# Changing a minibinder against a phage connector protein

The target is the phage gp6-like head-tail connector protein from Eubacteriales.

Target sequence: MADEKEKTLLDDVKNYLDITWDDPAGDQKIMGMIRRGMAALKGKIGECDFYEETQERALLFDYVMYARAGEIPQFWENYKPDIISLQIARRVDAYAGNQE

Starting binder: MSEELREMSEEIARKLIRLIEQGVDVEEVLRHFDEWFKEWVKALKRLEPKEEYKEALKIFFAILTSMVLKAMREMRAAR

A model of the two together, with the target as the first chain:
Amino acid sequence: MADEKEKTLLDDVKNYLDITWDDPAGDQKIMGMIRRGMAALKGKIGECDFYEETQERALLFDYVMYARAGEIPQFWENYKPDIISLQIARRVDAYAGNQE
Amino acid sequence: MSEELREMSEEIARKLIRLIEQGVDVEEVLRHFDEWFKEWVKALKRLEPKEEYKEALKIFFAILTSMVLKAMREMRAAR
């Protein structure tokens, strides 16, 4: 199942992690972590855009880094303020959008 | 943005930081934020003309995120 946006996202995550070699099995593993991270972040903050330079995209990249290290619980602890900040942003944006 | 409104923004940020440091549940933190934001909006309407509302909201958000994220990074580094 080929998705051009998903393939580009995988390449970007691999570049973030300094993975410069061909490894199809490793790619499948990282893509699994990406998909799990997207689902988990959507569950925490609602609507996300992982394909633009958003804060939730940056969090996704760090989620995968922690997942590869076996440290997912530490990711949630360390980035709790970032998650709250995004939830606040959505509340402020909703108010601003209603002022027209 | 008026100085009063900026000071309120910074106080809200400091209160958020305290709740996060105390480990308060996320839903409770957001409930407190909603109450503080209502009061901030009342002050906005008193202190600024309507054409300045969107810019004031942008500054408010920038203050909050800058202070909260900076404080949390400093807490992680101070271990």
């Amino acid at each position: 199942m080929a998705d051009e946006k998903e393939k580009t996202l995988l390449d970007d995550v691999k570049n973030y992690l300094d993975i410069t070699w061909d490894d199809p099995a490793g790619d499948q593993k990282i893509m699994g972590m990406i998909r799990r991270g997207m689902a988990a972040l959507k569950g925490k903050i609602g609507e996300c855009d992982f394909y633009e330079e958003t804060q939730e995209r940056a969090l996704l990249f760090d989620y995968v880094m922690y997942a590869r290290a076996g440290e997912i619980p530490q990711f949630w602890e360390n980035y709790k303020p970032d998650i709250i900040s995004l939830q606040i942003a959505r509340r402020v944006d909703a108010y601003a959008g209603n002022q027209e | 943005m008026s100085e009063e409104l900026r000071e309120m923004s910074e106080e809200i940020a400091r209160k958020l930081i305290r709740l996060i440091e105390q480990g308060v549940d996320v839903e409770e933190v957001l409930r407190h934020f909603d109450e503080w934001f209502k009061e901030w909006v009342k002050a906005l309407k008193r202190l600024e003309p309507k054409e300045e509302y969107k810019e004031a909201l942008k500054i408010f958000f920038a203050i909050l995120t800058s202070m909260v994220l900076k404080a949390m990074r400093e807490m992680r580094a101070a271990r």

All structures and binding effects described here are computed predictions, and none has been measured.

## R18K+V26Q

Problem: The template, meaning the best design so far, is initially the starting binder. Its R18, on helix 1, has no lasting target contact, while V26, on helix 2, rests against target K80 and I84. Evaluate R18K+V26Q: better binder, worse binder, or equivalent?

Solution: Equivalent, by prediction, so the template stays. K18 remains uninvolved, while Q26 keeps target I84 and exchanges K80 for packing and a hydrogen bond with Q87. The gain and loss may cancel.

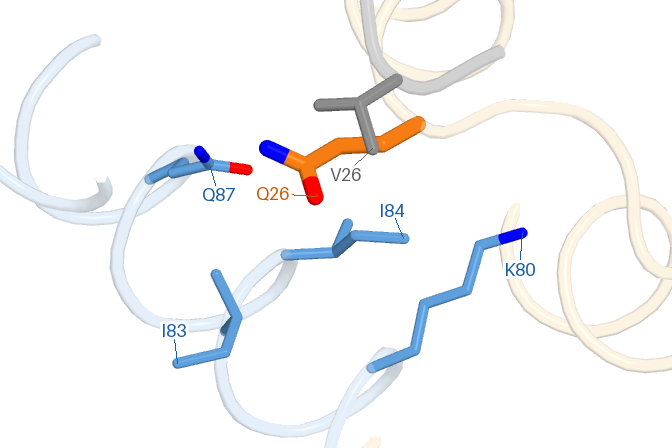
V26Q is shown with the old side chain gray, the new one orange, and target K80, I83, I84 and Q87 blue. Here and below, any dashes link polar atoms that lie close in one sampled model; some don't hold up in repeat predictions, and the text doesn't count them.

## F37Y

Problem: F37, on binder helix 2, lies against target V92 and Y95. Would F37Y tighten or loosen the grip on the target?

Solution: Loosen it, the prediction says, and F37 stays. The mutant cannot be placed reliably, so its contacts are unknown. The added hydroxyl may be costly to bury against a largely nonpolar patch.

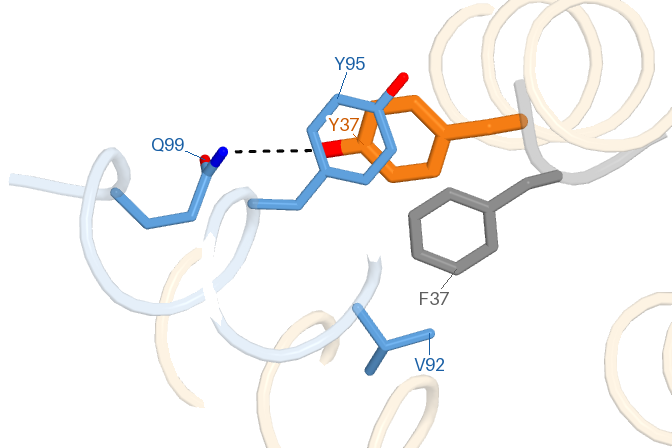
F37Y is shown with target V92, Y95 and Q99.

## L69V

Problem: L69, on binder helix 3, only grazes target Q55, D82 and S85. If L69V were the only difference from the template, would binding remain the same?

Solution: Yes, predicted binding is about the same, and the template stands. The shorter valine makes no persistent contact, suggesting that leucine contributes little here.

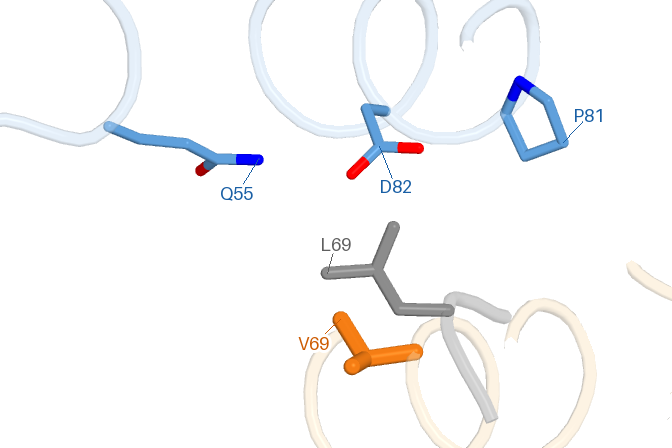
L69V appears with target Q55, P81 and D82.

## D34Y

Problem: D34, on binder helix 2, sits against target R91 and forms a salt bridge with it. Would D34Y make the binder hold the target any differently?

Solution: Yes, more weakly in the prediction, so D34 stays. No dependable bound structure emerges. Tyrosine is bulky and uncharged, so losing the charge pair is a plausible cause.

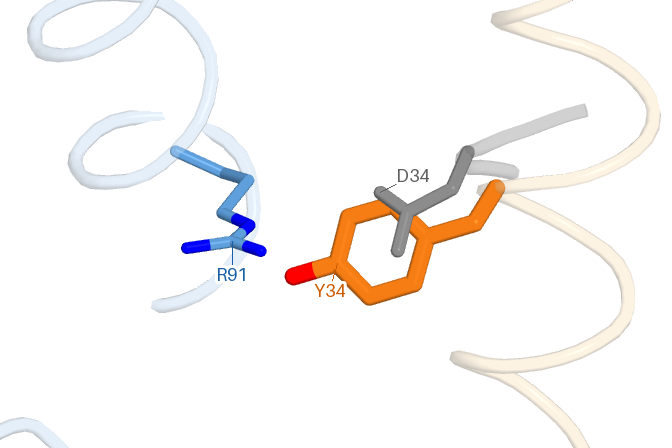
D34Y is drawn with target R91.

## V41W

Problem: V41, on binder helix 2, touches target Y95. Does V41W compromise binding or preserve it?

Solution: Predicted binding is compromised, and the change is dropped. The mutant's placement is uncertain, but the large indole ring may not fit where valine meets the target's tyrosine.

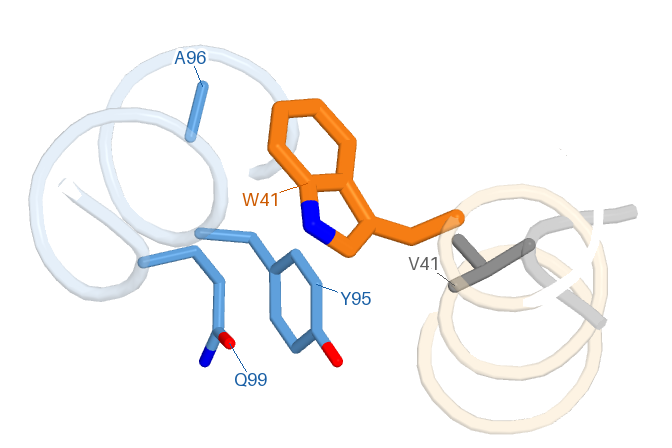
V41W is shown with target Y95, A96 and Q99.

## F61Y

Problem: F61, on binder helix 3, leans on target A89. Evaluate F61Y: better binder, worse binder, or equivalent?

Solution: Equivalent, as modelled, and the template is unchanged. Y61 keeps target A89 and also reaches I88. There seems to be room for the hydroxyl, but no reward for it.

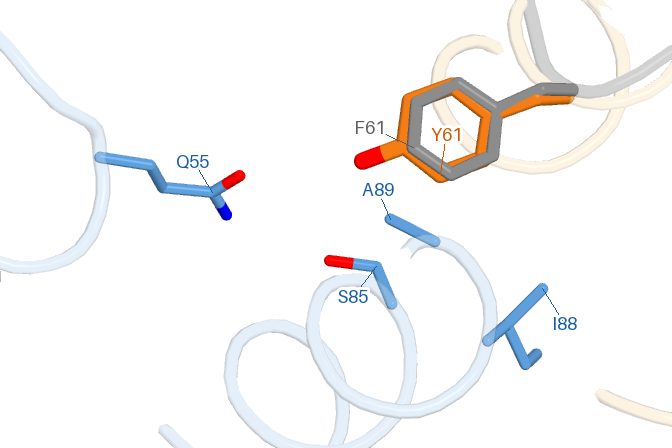
F61Y appears with target Q55, S85, I88 and A89.

## V29S

Problem: V29, on binder helix 2, brushes target I84. Would V29S tighten or loosen the grip?

Solution: Likely neither, by prediction, so V29 stays. Serine also just brushes target I84, while binder L64 gains contact with target I88. So marginal a position apparently tolerates a small polar side chain.

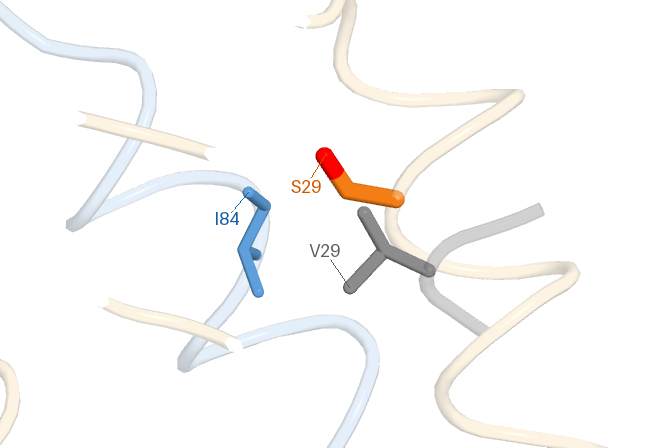
V29S is drawn with target I84.

## L16Y+F37Y

Problem: L16, on binder helix 1, meets target I88, and binder F37 meets target V92 and Y95. With L16Y+F37Y as the only difference from the template, would binding remain the same?

Solution: No, it is predicted to fall sharply, and neither change is kept. The mutant has no trustworthy placement. F37Y alone costs less, so L16Y probably adds harm, perhaps by crowding a nonpolar site with a larger, more polar group.

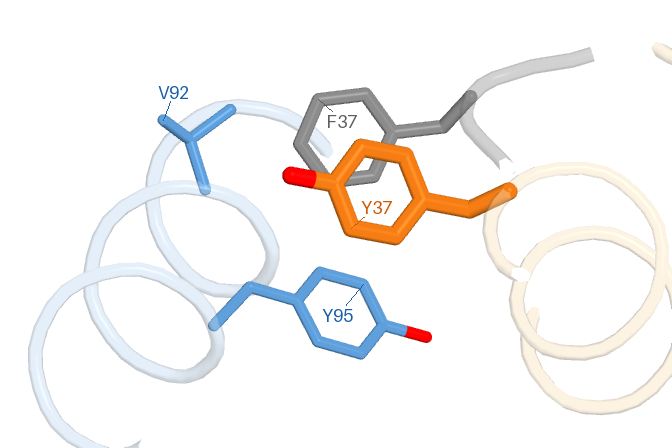
The F37Y change is shown with target V92 and Y95.

## L16R

Problem: Binder L16 offers target I88 a hydrocarbon surface. Would L16R make the binder hold the target any differently?

Solution: Yes, far more weakly by prediction, so L16 stays. The new contacts cannot be established. Burying a charge beside isoleucine is probably costly, and it may also disturb the packing of the binder's own helices.

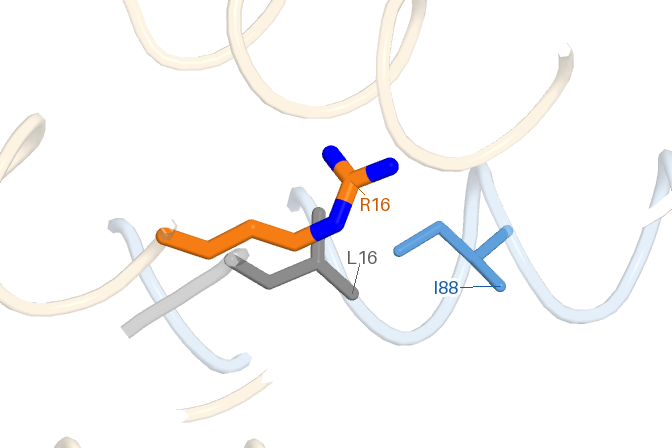
L16R is shown with target I88, with the mutant overlaid on the template's pose.

## K45R+F60L

Problem: K45, on binder helix 2, skims target Y95, and F60, on helix 3, presses on target V92. Does K45R+F60L compromise binding or preserve it?

Solution: Predicted binding is intact but about the same, so the template stands. R45 hydrogen-bonds to target Y95, while L60 hardly reaches V92. These effects may offset each other, or both may be small.

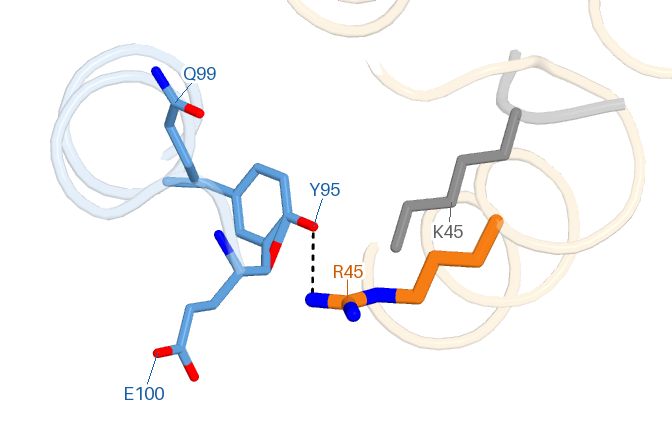
The K45R change appears with target Y95, Q99 and E100.

## F33M

Problem: F33, on binder helix 2, lies across target I88 and R91. Evaluate F33M: better binder, worse binder, or equivalent?

Solution: A worse binder, as computed, so F33 stays. The bound arrangement is unresolved. A flat ring may cover isoleucine and the arginine's hydrocarbon stem better than flexible methionine can.

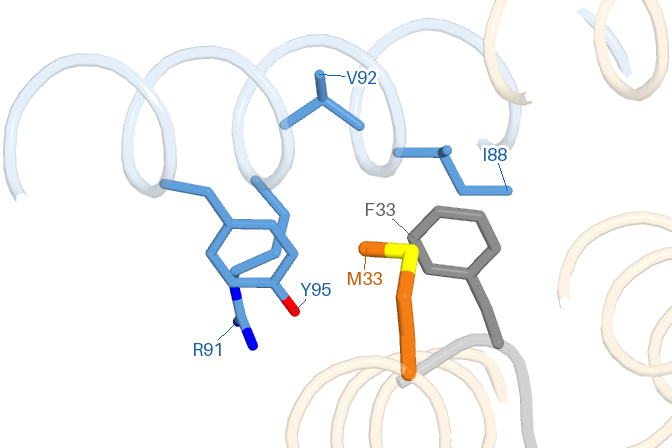
F33M is drawn with target I88, R91, V92 and Y95.

## V26E

Problem: Binder V26, on helix 2, contacts target K80 and I84. Would V26E tighten or loosen the grip?

Solution: Tighten it, the prediction says, and this mutant becomes the template. E26 keeps target I84 and forms a salt bridge with target K44. The similarly sized but neutral glutamine brings no gain in R18K+V26Q, so the negative charge is the likely reason.

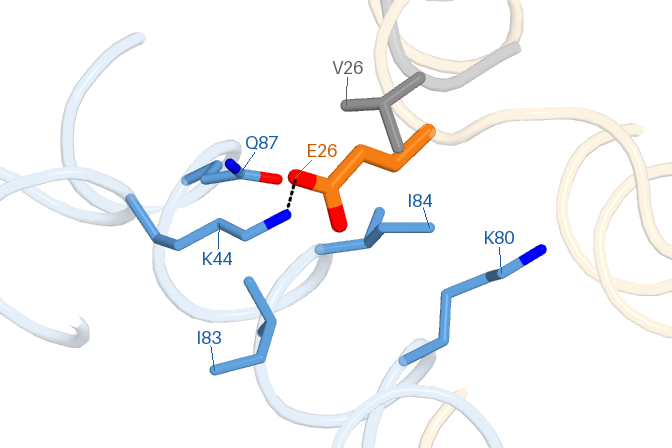
V26E is shown with target K44, K80, I83, I84 and Q87.

## L57H

Problem: In the new template, L57 on helix 3 rests on target Y95 and A96. If L57H were the only difference, would binding remain the same?

Solution: No, it is expected to decrease, and L57 stays. Histidine keeps target A96 but shifts from Y95 to V92. Its polar ring probably suits this nonpolar patch less well than leucine.

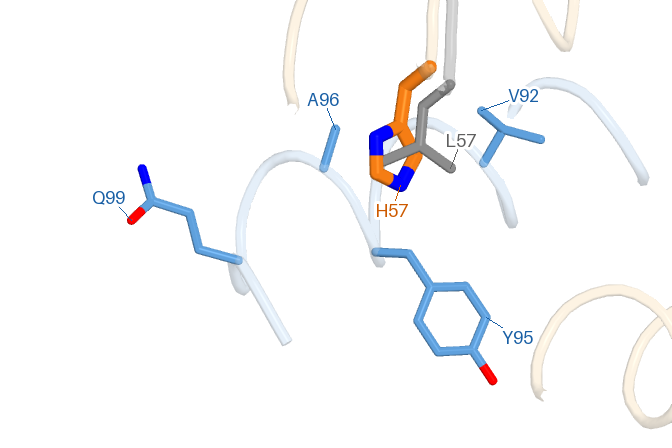
L57H appears with target V92, Y95, A96 and Q99.

## F60M+R76L

Problem: On binder helix 3, F60 touches target V92, while R76 forms a salt bridge with target D82 and a hydrogen bond to the backbone of N78. Would F60M+R76L make the binder hold the target any differently?

Solution: No, essentially no differently in the prediction, so the template stays. M60 and L76 merely graze target V92 and N78, respectively, while binder L57 picks up V92. The arginine's polar links appear dispensable here, unless that repacking compensates.

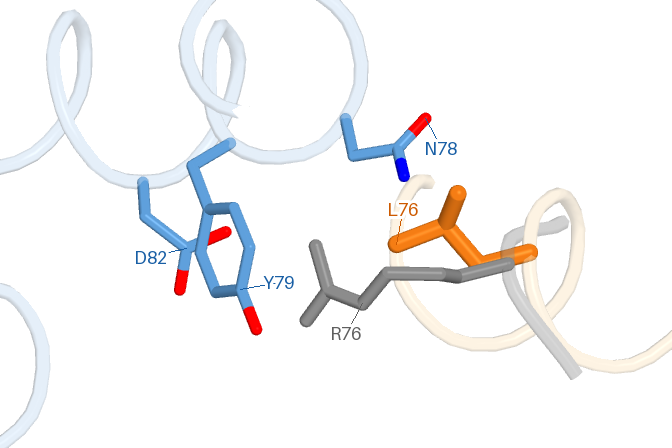
The R76L change is drawn with target N78, Y79 and D82.

## M72G

Problem: M72, on binder helix 3, sits against target P81. Does M72G compromise binding or preserve it?

Solution: It greatly strengthens predicted binding, and joins V26E in the template. Glycine scarcely touches target P81, but binder V68 now settles on that proline, and binder R76 against target N78 and Y79. Removing methionine's bulk probably lets the helix seat more closely, outweighing glycine's usual cost to helix stability.

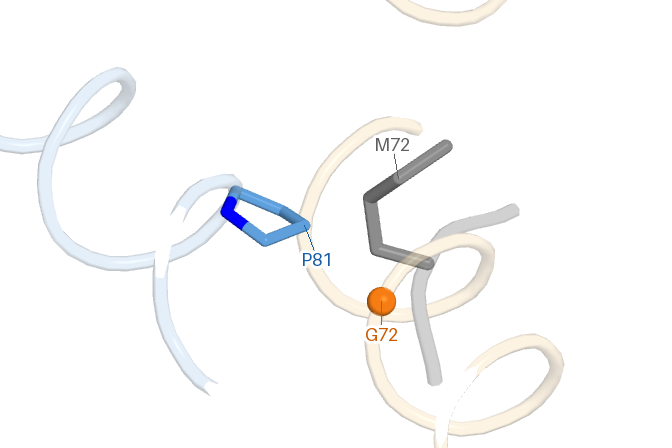
M72G is shown with target P81.

## K45R

Problem: Binder K45, on helix 2, now lightly touches target Y95 and Q99. Evaluate K45R alone: better binder, worse binder, or equivalent?

Solution: Equivalent, by prediction, and K45 stays. Arginine makes the same faint contacts, as seems reasonable for a swap between positive residues at the interface's edge.

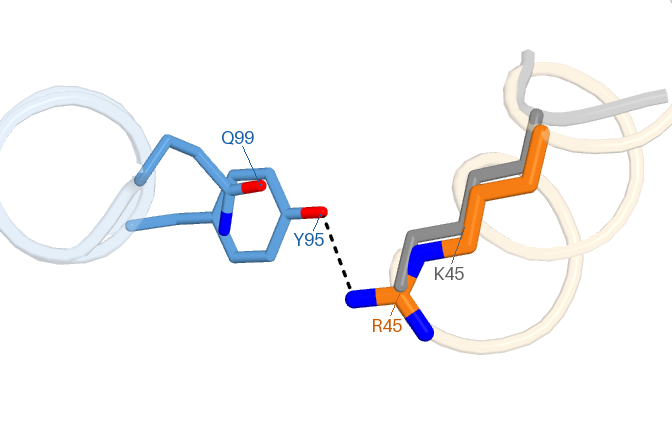
K45R appears with target Y95 and Q99.

## F33W+F60Y

Problem: Binder F33 covers target I88 and R91, and binder F60 meets target V92. Would F33W+F60Y tighten or loosen the grip?

Solution: Likely neither, as modelled, so the template stands. Both new rings keep the old contacts, and W33 also reaches target V92. Binder L64 gains target I88, but binder F37 loses V92, so the packing seems redistributed without being improved.

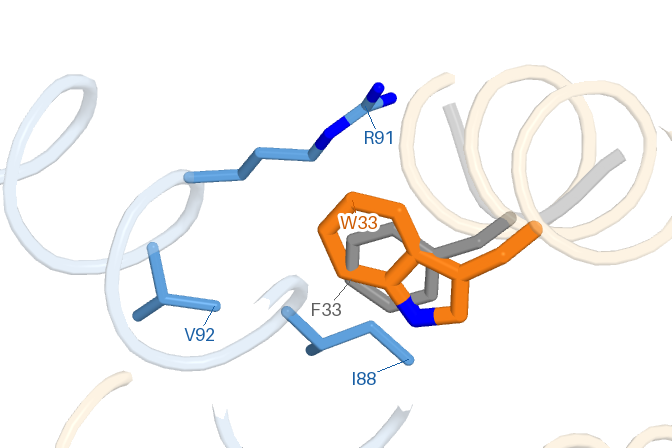
The F33W change is drawn with target I88, R91 and V92.

## I20V+R76Y

Problem: I20, on binder helix 1, lies against target P81 and I84. Binder R76 touches target N78 and Y79, hydrogen-bonds to the N78 backbone and pairs with D82. With I20V+R76Y as the only difference, would binding remain the same?

Solution: No, predicted binding decreases, and both changes are dropped. V20 only skims target I84. Y76 hydrogen-bonds to target E77 and touches E77, N78 and P81, but the salt bridge is gone, as is binder R79's hydrogen bond to target N78. Since F60M+R76L is tolerated, the shortened residue 20 may be responsible, though neither change is tested alone.

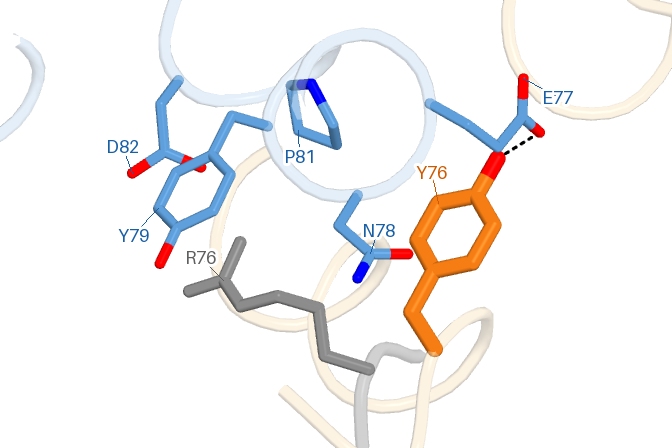
The R76Y change is shown with target E77, N78, Y79, P81 and D82.

## L30M+F61S

Problem: L30, on binder helix 2, contacts target Q87 and R91, and F61, on helix 3, contacts target A89. Would L30M+F61S make the binder hold the target any differently?

Solution: Yes, far more strongly by prediction, and this mutant becomes the template. M30 adds target I88 to leucine's contacts, and S61 meets V92 instead of A89. Binder E26 gains a hydrogen bond to target Q87, and binder L64 and T65 settle on target I88 and S85, respectively, while binder L16 loses I88. A flexible methionine and a small serine may let the helices fit more snugly, but their contributions cannot be separated.

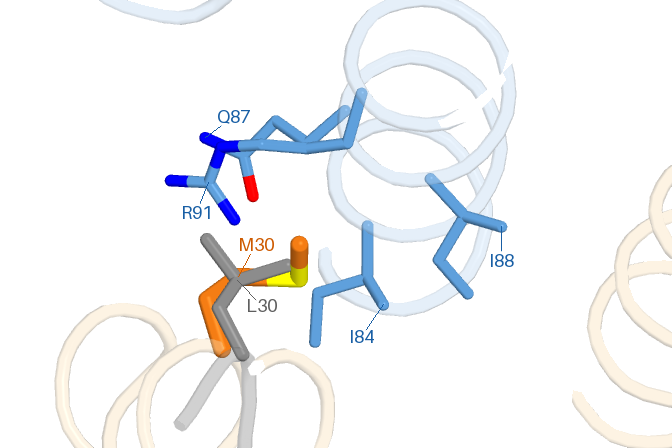
The L30M change appears with target I84, Q87, I88 and R91.

## V26E+L30M+F61S+G72 in place of M72

The best design overall carries V26E+L30M+F61S+M72G. It is predicted to bind far better than the starting binder, and its interface is modelled with confidence.

Final binder: MSEELREMSEEIARKLIRLIEQGVDEEEVMRHFDEWFKEWVKALKRLEPKEEYKEALKIFSAILTSMVLKAGREMRAAR

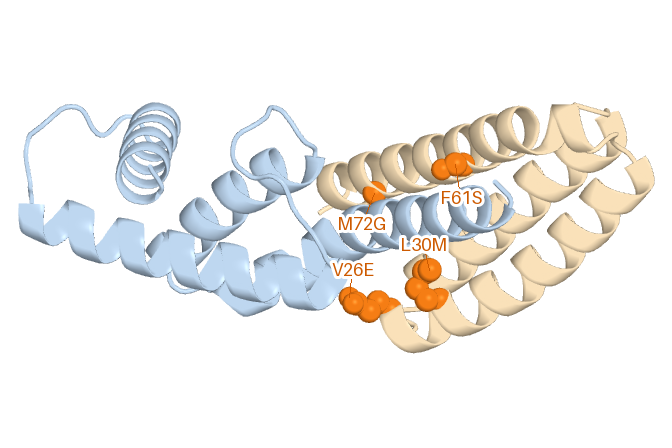
The whole final complex is shown with the target pale blue, the binder pale orange, and side chains that differ from the start as orange spheres.

## What this target wants from a binder

The predictions favor nonpolar cover along the target's helical stripe of P81, I84, I88, V92 and Y95. The binder supplies it with aliphatic I20, V41 and L57, an aromatic ring at 33 and phenylalanine at 37. Leucine is favored at binder position 16, although its contact with target I88 fades in the final design.

Around that stripe, they favor acidic binder residues facing the target's basic ones: E26 for K44 and D34 for R91. They also favor less bulk on parts of helix 3, with glycine at 72 and serine at 61, the latter tested only alongside methionine at 30. Binder positions 18, 29, 45, 60 and 69 tolerate the changes tried.

The predictions argue against arginine at binder position 16, methionine at 33, tyrosine at 34 or 37, tryptophan at 41 and histidine at 57, and less certainly against tyrosine at 16 and valine at 20. They suggest keeping polar groups out of the central nonpolar contacts, and judging each side chain by how well it lets its neighbors fit.